# Lecture Notes: Designing a Nanobody Against a Lamin Tail-Like Protein

The target is a lamin tail-like protein from *Nocardia*.

Target sequence: MLAAPAQASTPGACLVIENNTRGTVRIIVENYEYKGTTRDIPASAHSFVDHADGRHLVTHDGSWKLTAPRGTWRYNAEQNWGGQCNGTWAYTVG

Starting nanobody: DVQLVESGGGLVQPGGSLRLSCAASGRTFSDYSFGWFRQAPGKAREFVVAIDDDGYTADAVSLEGRFTISRDNAKNTVYLQINSLRPEDTAVYYCASTLDKLELYPPGESRFDYWGQGTLVTVSS

Structure prediction before any mutation:
């Protein structure tokens, strides 16, 4: 399996959840490929939203659903994570 | 069908300000999320700002907070306030709408179902 971020044809922005609170934020990610996965994000940390095989989920990958505390989306076209992403959509809690 | 009509574009000087309007036709305006996108000559259409039915907003880091979206549900109108205009802000600005909640999905271009025809903003001296 080739890593998708190494290819020039990566179609979309990665999805990142940022915890800007002083506590742990719990999220649930559901994707058409796997059942909901609970993740606990420590204070001041972030987590990529990923496929089951560890590849970063991008905005053009199928259907998915995020369940999280109320937050705000922000787009950063220049945040490419070493070429793994074509920009980043970040969801910030807190 | 939802119809969106942008207005307020025109020629402005660098450093100036401009407010664009997006009039939405149809019932249930208050249930929609709205976004503003722009397309500069020779470039892909890009995300500017979005607002959901609860007033939550999403923005783009590169625009440095110069772009503010607001909505007036009584007038079925969405606004884009553009401040500190720069030549690189020259573009056709599009209003778009969706019933999707912004909290659940990033408001990228593929999320929006209805689009206006655009209004041209030109920034030059």
């Amino acid at each position: 399996m080739l890593a998708a971020p190494a290819q020039a044809s990566t179609p979309g922005a990665c999805l990142v959840i940022e915890n800007n609170t002083r506590g742990t934020v719990r999220i649930i990610v559901e994707n058409y490929e796997y059942k909901g996965t609970t993740r606990d994000i420590p204070a001041s940390a972030h987590s990529f939203v990923d496929h089951a095989d560890g590849r970063h989920l991008v905005t053009h990958d199928g259907s998915w659903k995020l369940t999280a505390p109320r937050g705000t989306w922000r787009y950063n076209a220049e945040q490419n994570w070493g070429g793994q992403c074509n920009g980043t959509w970040a969801y910030t809690v807190g | 069908d939802v119809q969106l009509v942008e207005s307020g574009g025109g020629l402005v000087q660098p450093g100036g300000s401009l407010r664009l309007s997006c009039a939405a036709s149809g019932r249930t305006f208050s249930d929609y999320s709205f976004g503003w996108f722009r397309q500069a000559p020779g470039k892909a259409r890009e995300f500017v700002v979005a607002i959901d039915d609860d007033g939550y907003t999403a923005d783009a880091v590169s625009l440095e907070g110069r772009f503010t979206i607001s909505r007036d549900n009584a007038k079925n109108t969405v606004y884009l306030q553009i401040n500190s205009l720069r030549p690189e802000d020259t573009a056709v600005y599009y209003c778009a709408s969706t019933l999707d909640k912004l909290e659940l999905y990033p408001p990228g271009e593929s999320r929006f179902d209805y689009w206006g025809q655009g209004t041209l903003v030109t920034v030059s001296s």

Residues are numbered sequentially along each chain shown. The complexes and every effect on binding described here were computed by a structure prediction model and its scoring of the interface, not measured.

## A58→K

The A58→K variant of this binder was predicted to bind the target far less tightly than the starting design, which was the current lead. A58 sits in CDR2, where its small apolar side chain rested against the target's W73. For K58 the model offered no placement that could be trusted. A likely reason is that the longer side chain had no room where alanine had fitted. The mutation was dropped.

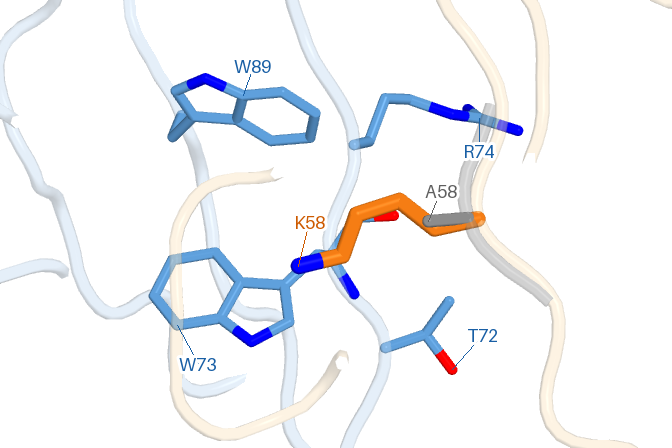
Close-up of A58→K laid onto the earlier design's pose, with the old side chain gray, the new one orange and target residues T72, W73, R74 and W89 blue. Throughout, dashed lines are the polar contacts of just the one model drawn; only those that persist from model to model count as bonds in the text.

## P107→W

The binder bearing P107→W was predicted to engage the target less tightly than the current lead did. P107 belongs to CDR3 and lay against two target tryptophans, W73 and W89. W107 touched the same pair, so the contacts alone do not explain the drop. One possibility is that the loop suffered from losing proline's rigid ring. The lead was unchanged.

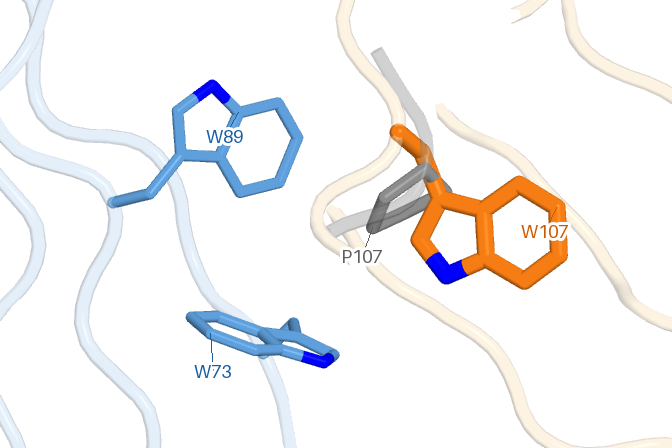
Close-up of P107→W with target residues W73 and W89.

## P107→V

The predicted effect of P107→V on binding was strongly detrimental. Valine is apolar, like proline, but the model could not settle on a reliable position for it, and the contacts P107 had made with the target's W73 and W89 could no longer be counted on. Valine also lacks the ring that stiffens the backbone, which may again have mattered. P107 stayed in the lead.

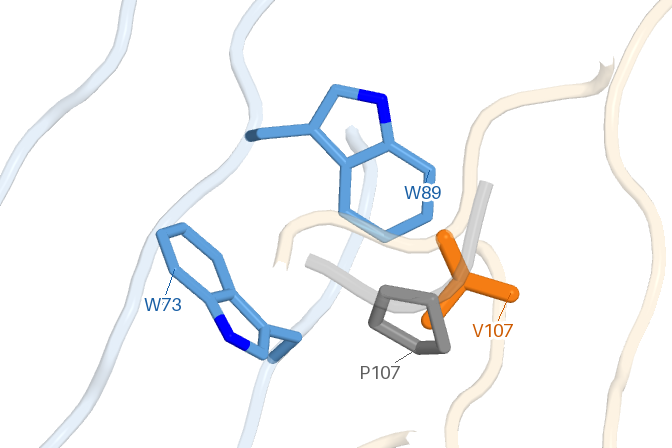
Close-up of P107→V with target residues W73 and W89.

## A58→Y

With A58→Y in place, the binder's affinity for the target was expected to fall sharply. This mutation returned to the CDR2 alanine beside the target's W73, this time with an aromatic side chain. Tyrosine might seem a natural partner for tryptophan, yet Y58 also had no dependable modelled placement. Lysine and tyrosine differ in charge and aromaticity but are both much larger than alanine, so size is the simplest shared explanation. A58 was kept.

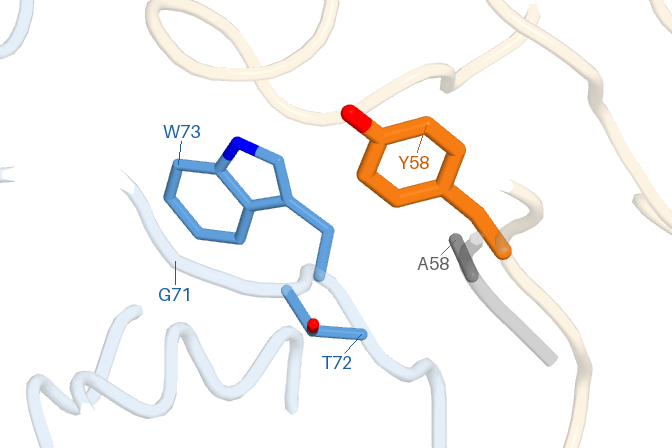
Close-up of A58→Y with target residues G71, T72 and W73.

## P107→R

Once P107→R was introduced, the modelled interaction between binder and target weakened greatly. Arginine put a long, charged side chain where P107 had met the target's W73 and W89, and its position could not be predicted with confidence. Charge may have been a poor match for this apolar spot, on top of the loss of proline's ring. The lead again stood.

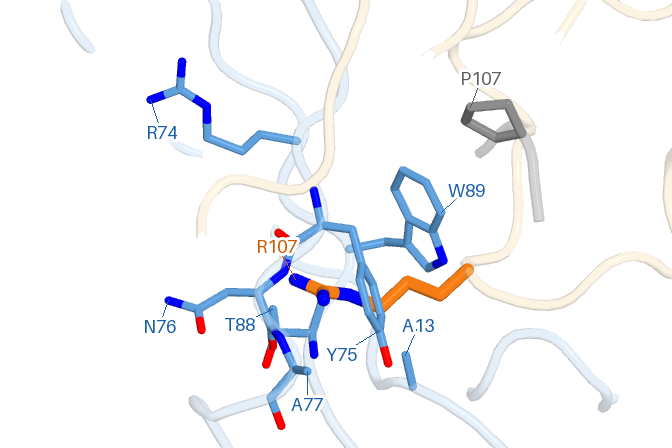
Close-up of P107→R laid onto the earlier design's pose, with target residues A13, R74, Y75, N76, A77, T88 and W89.

## L104→S

In silico, L104→S raised the expected affinity for the target. L104, in CDR3, had made only marginal contact with the target's W64, L66 and W73. S104 lay against the target's K65 and formed two kinds of hydrogen bond with L66: one between the two backbones, and one from the serine side chain to the L66 backbone. A small polar side chain probably suited this stretch of exposed backbone better than a greasy one. The variant became the current lead.

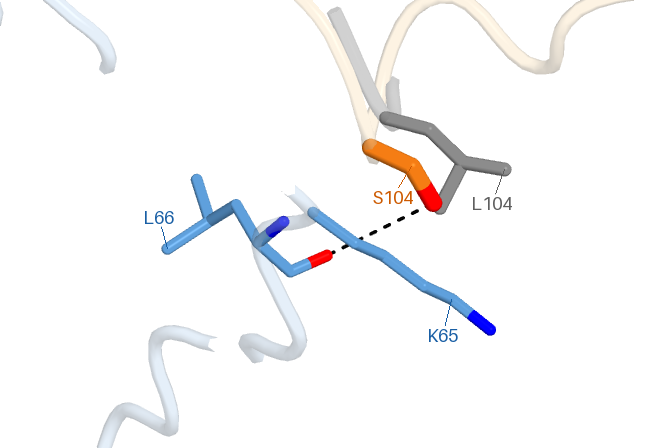
Close-up of L104→S with target residues K65 and L66.

## S110→G

The S110→G variant was predicted to bind the target about as tightly as the current lead. S110, near the end of CDR3, had only grazed the target's T59, and G110 made no lasting contact at all. Elsewhere, the binder's D59 gained a backbone-to-backbone hydrogen bond with the target's W73. With so little resting on S110, a flat result is unsurprising. The mutation was not carried forward.

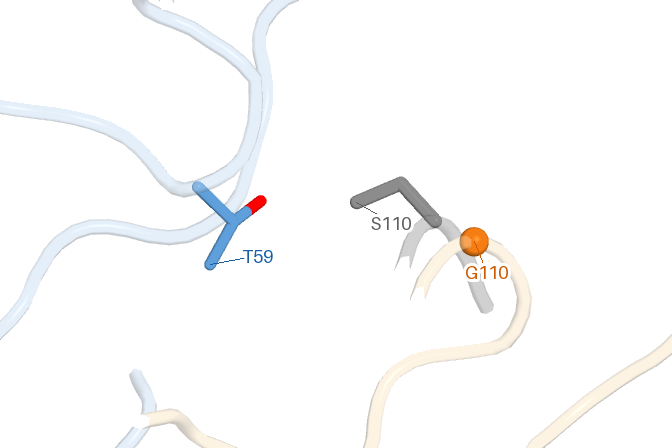
Close-up of S110→G with target residue T59.

## D59→T

The binder bearing D59→T was predicted to engage the target about as tightly as the current lead did. D59, in CDR2, formed a salt bridge with the target's R74 and a backbone hydrogen bond with Y75. T59 lost the salt bridge but kept backbone hydrogen bonding, now to both W73 and Y75. Nearby, the binder's E64 formed its own salt bridge with R74, and V61 settled against Y75. That replacement charge pairing may have offset the loss. The lead retained D59.

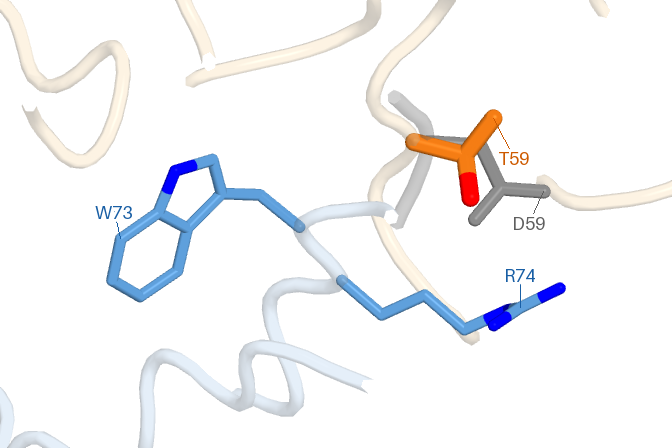
Close-up of D59→T with target residues W73 and R74.

## L102→F

The predicted effect of L102→F on binding was favorable. L102, in CDR3, had met the target's W73 through a backbone hydrogen bond. F102 kept that bond and added side-chain contact with the same tryptophan. An aromatic ring is a good partner for tryptophan, which plausibly accounts for the gain. F102 joined S104 in the new lead.

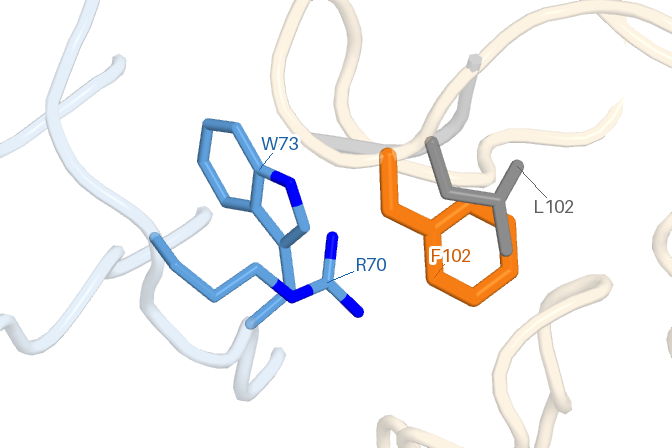
Close-up of L102→F with target residues R70 and W73.

## D59→I

With D59→I in place, the binder's affinity for the target was expected to fall. I59 kept the backbone hydrogen bonds to the target's W73 and Y75 but lost the salt bridge with R74. As with threonine, the binder's E64 paired with R74 and V61 reached Y75, yet this time the lead was not matched. Isoleucine, unlike threonine, has no polar group, and that may be a handicap beside a charged arginine. D59 remained.

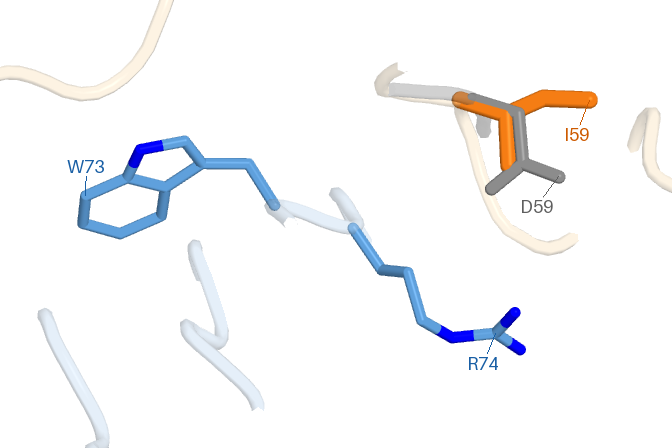
Close-up of D59→I with target residues W73 and R74.

## G108→F

Once G108→F was introduced, the modelled interaction between binder and target strengthened. G108, in CDR3, had little more than brushed the target's W89. F108 reached T59, W64 and W89, and the binder's E103 also came to rest against A68. Glycine has no side chain to offer, so a large aromatic one probably gained by covering apolar surface between the tryptophans. The lead now carried S104, F102 and F108.

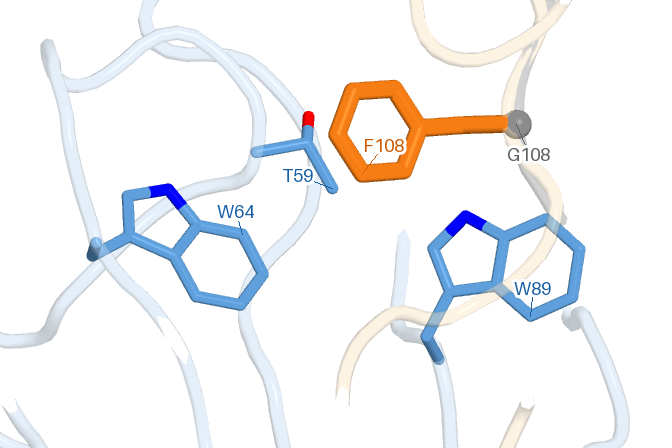
Close-up of G108→F with target residues T59, W64 and W89.

## D59→I on the F108 lead

In silico, D59→I now lowered the expected affinity for the target by a large margin. The local changes repeated those seen before: the salt bridge with the target's R74 went, the backbone bonds stayed, and the binder's E64 and V61 made their substitute contacts. This time, however, CDR3 contacts also disappeared: F102 with W73, E103 with A68, and S104 with K65. Those wider losses may explain the steeper fall. The lead did not change.

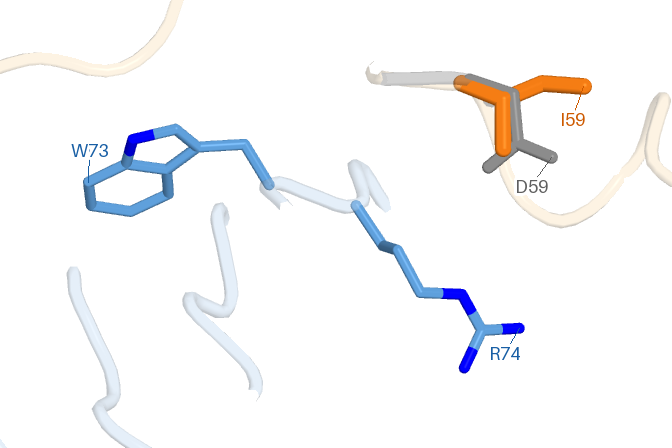
Close-up of D59→I on the F108 lead with target residues W73 and R74.

## E103→D

The E103→D variant was predicted to bind the target far less tightly than the current lead. E103, in CDR3, formed a salt bridge with the target's R70 and lay against both R70 and A68. D103 still touched R70, but the salt bridge and the A68 contact were gone, and the binder's F102 lost its hold on W73. Aspartate has the same charge on a shorter side chain, so reach was probably the problem. E103 was retained.

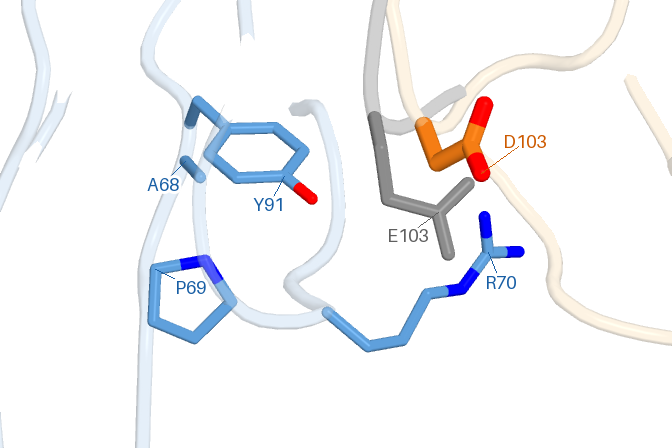
Close-up of E103→D with target residues A68, P69, R70 and Y91.

## D52→W

The binder bearing D52→W was predicted to engage the target far less tightly than the current lead did. In that lead, D52 of CDR2 formed a salt bridge with the target's R70. W52 gave this up for contact with W73. Other binder contacts vanished too: F47 with Y75, F102 with W73, and E103 with A68. A bulky, uncharged side chain probably could not replace a negative charge facing arginine. D52 was kept.

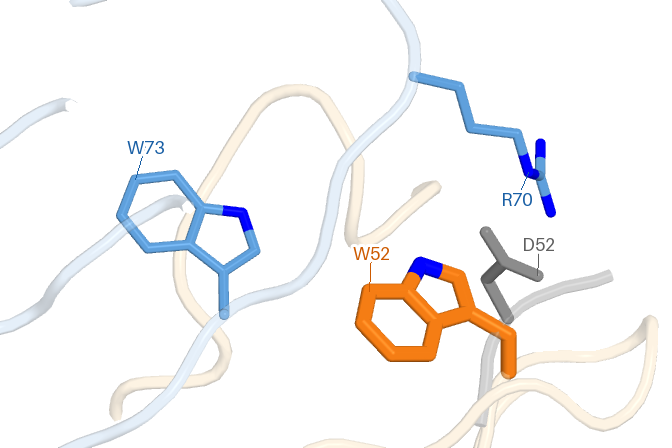
Close-up of D52→W with target residues R70 and W73.

## F108→M

The predicted effect of F108→M on binding was neutral. M108 touched the same three target residues as F108 had: T59, W64 and W89. Both side chains are large and apolar, which may be what this CDR3 position chiefly needs. The lead kept phenylalanine.

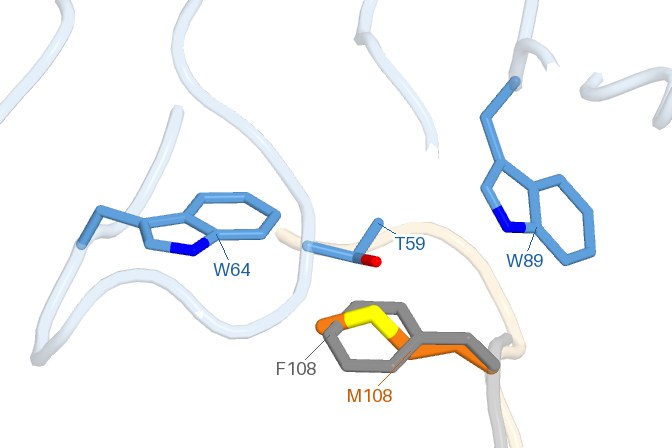
Close-up of F108→M with target residues T59, W64 and W89.

## D54→Q

With D54→Q in place, the binder's affinity for the target was expected to hold steady. D54, in CDR2, skirted the edge of the target's R70 without forming a salt bridge, and Q54 did much the same. Removing a charge that was not engaged would be expected to cost little. The mutation was not adopted.

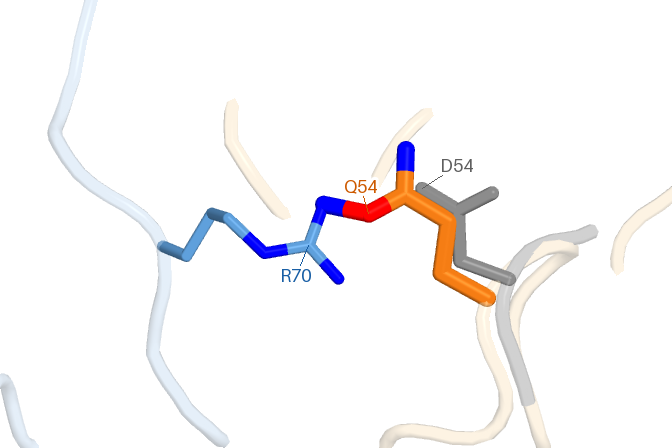
Close-up of D54→Q with target residue R70.

## The overall best design

The best design carried L104→S, L102→F and G108→F, and was predicted to bind far more tightly than the starting nanobody.

Final nanobody: DVQLVESGGGLVQPGGSLRLSCAASGRTFSDYSFGWFRQAPGKAREFVVAIDDDGYTADAVSLEGRFTISRDNAKNTVYLQINSLRPEDTAVYYCASTLDKFESYPPFESRFDYWGQGTLVTVSS

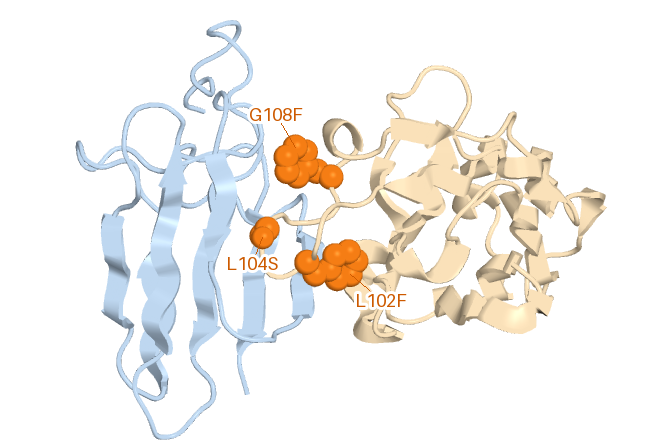
The whole final complex, with the target pale blue, the binder pale orange and the side chains that differ from the start shown as orange spheres.

## What this target wants from a binder

The predictions favored a CDR3 that covers the target's tryptophans with apolar side chains. Position 102 did better with an aromatic residue against W73. Position 108 gained from a large apolar one near W64 and W89, with phenylalanine and methionine about equal. P107 was best left alone, since tryptophan, valine and arginine all lost ground there.

Between these positions, the target's backbone at L66 favored a small polar partner, serine at 104. The target's arginines favored negative charge. For R70, that meant D52 and a glutamate, not the shorter aspartate, at 103. For R74, D59 served well. Threonine matched it in an earlier lead, but isoleucine did not, and its penalty was larger once F102 and F108 were both present.

What to avoid, on these predictions, is bulk at A58, where both larger residues failed badly, and the loss of a charge that is already paired with arginine. Positions 54 and 110, at the margins, tolerated the one change tried at each. Y56, Y105 and P106 also touch the target in the final model, but they were never varied, so their importance remains open.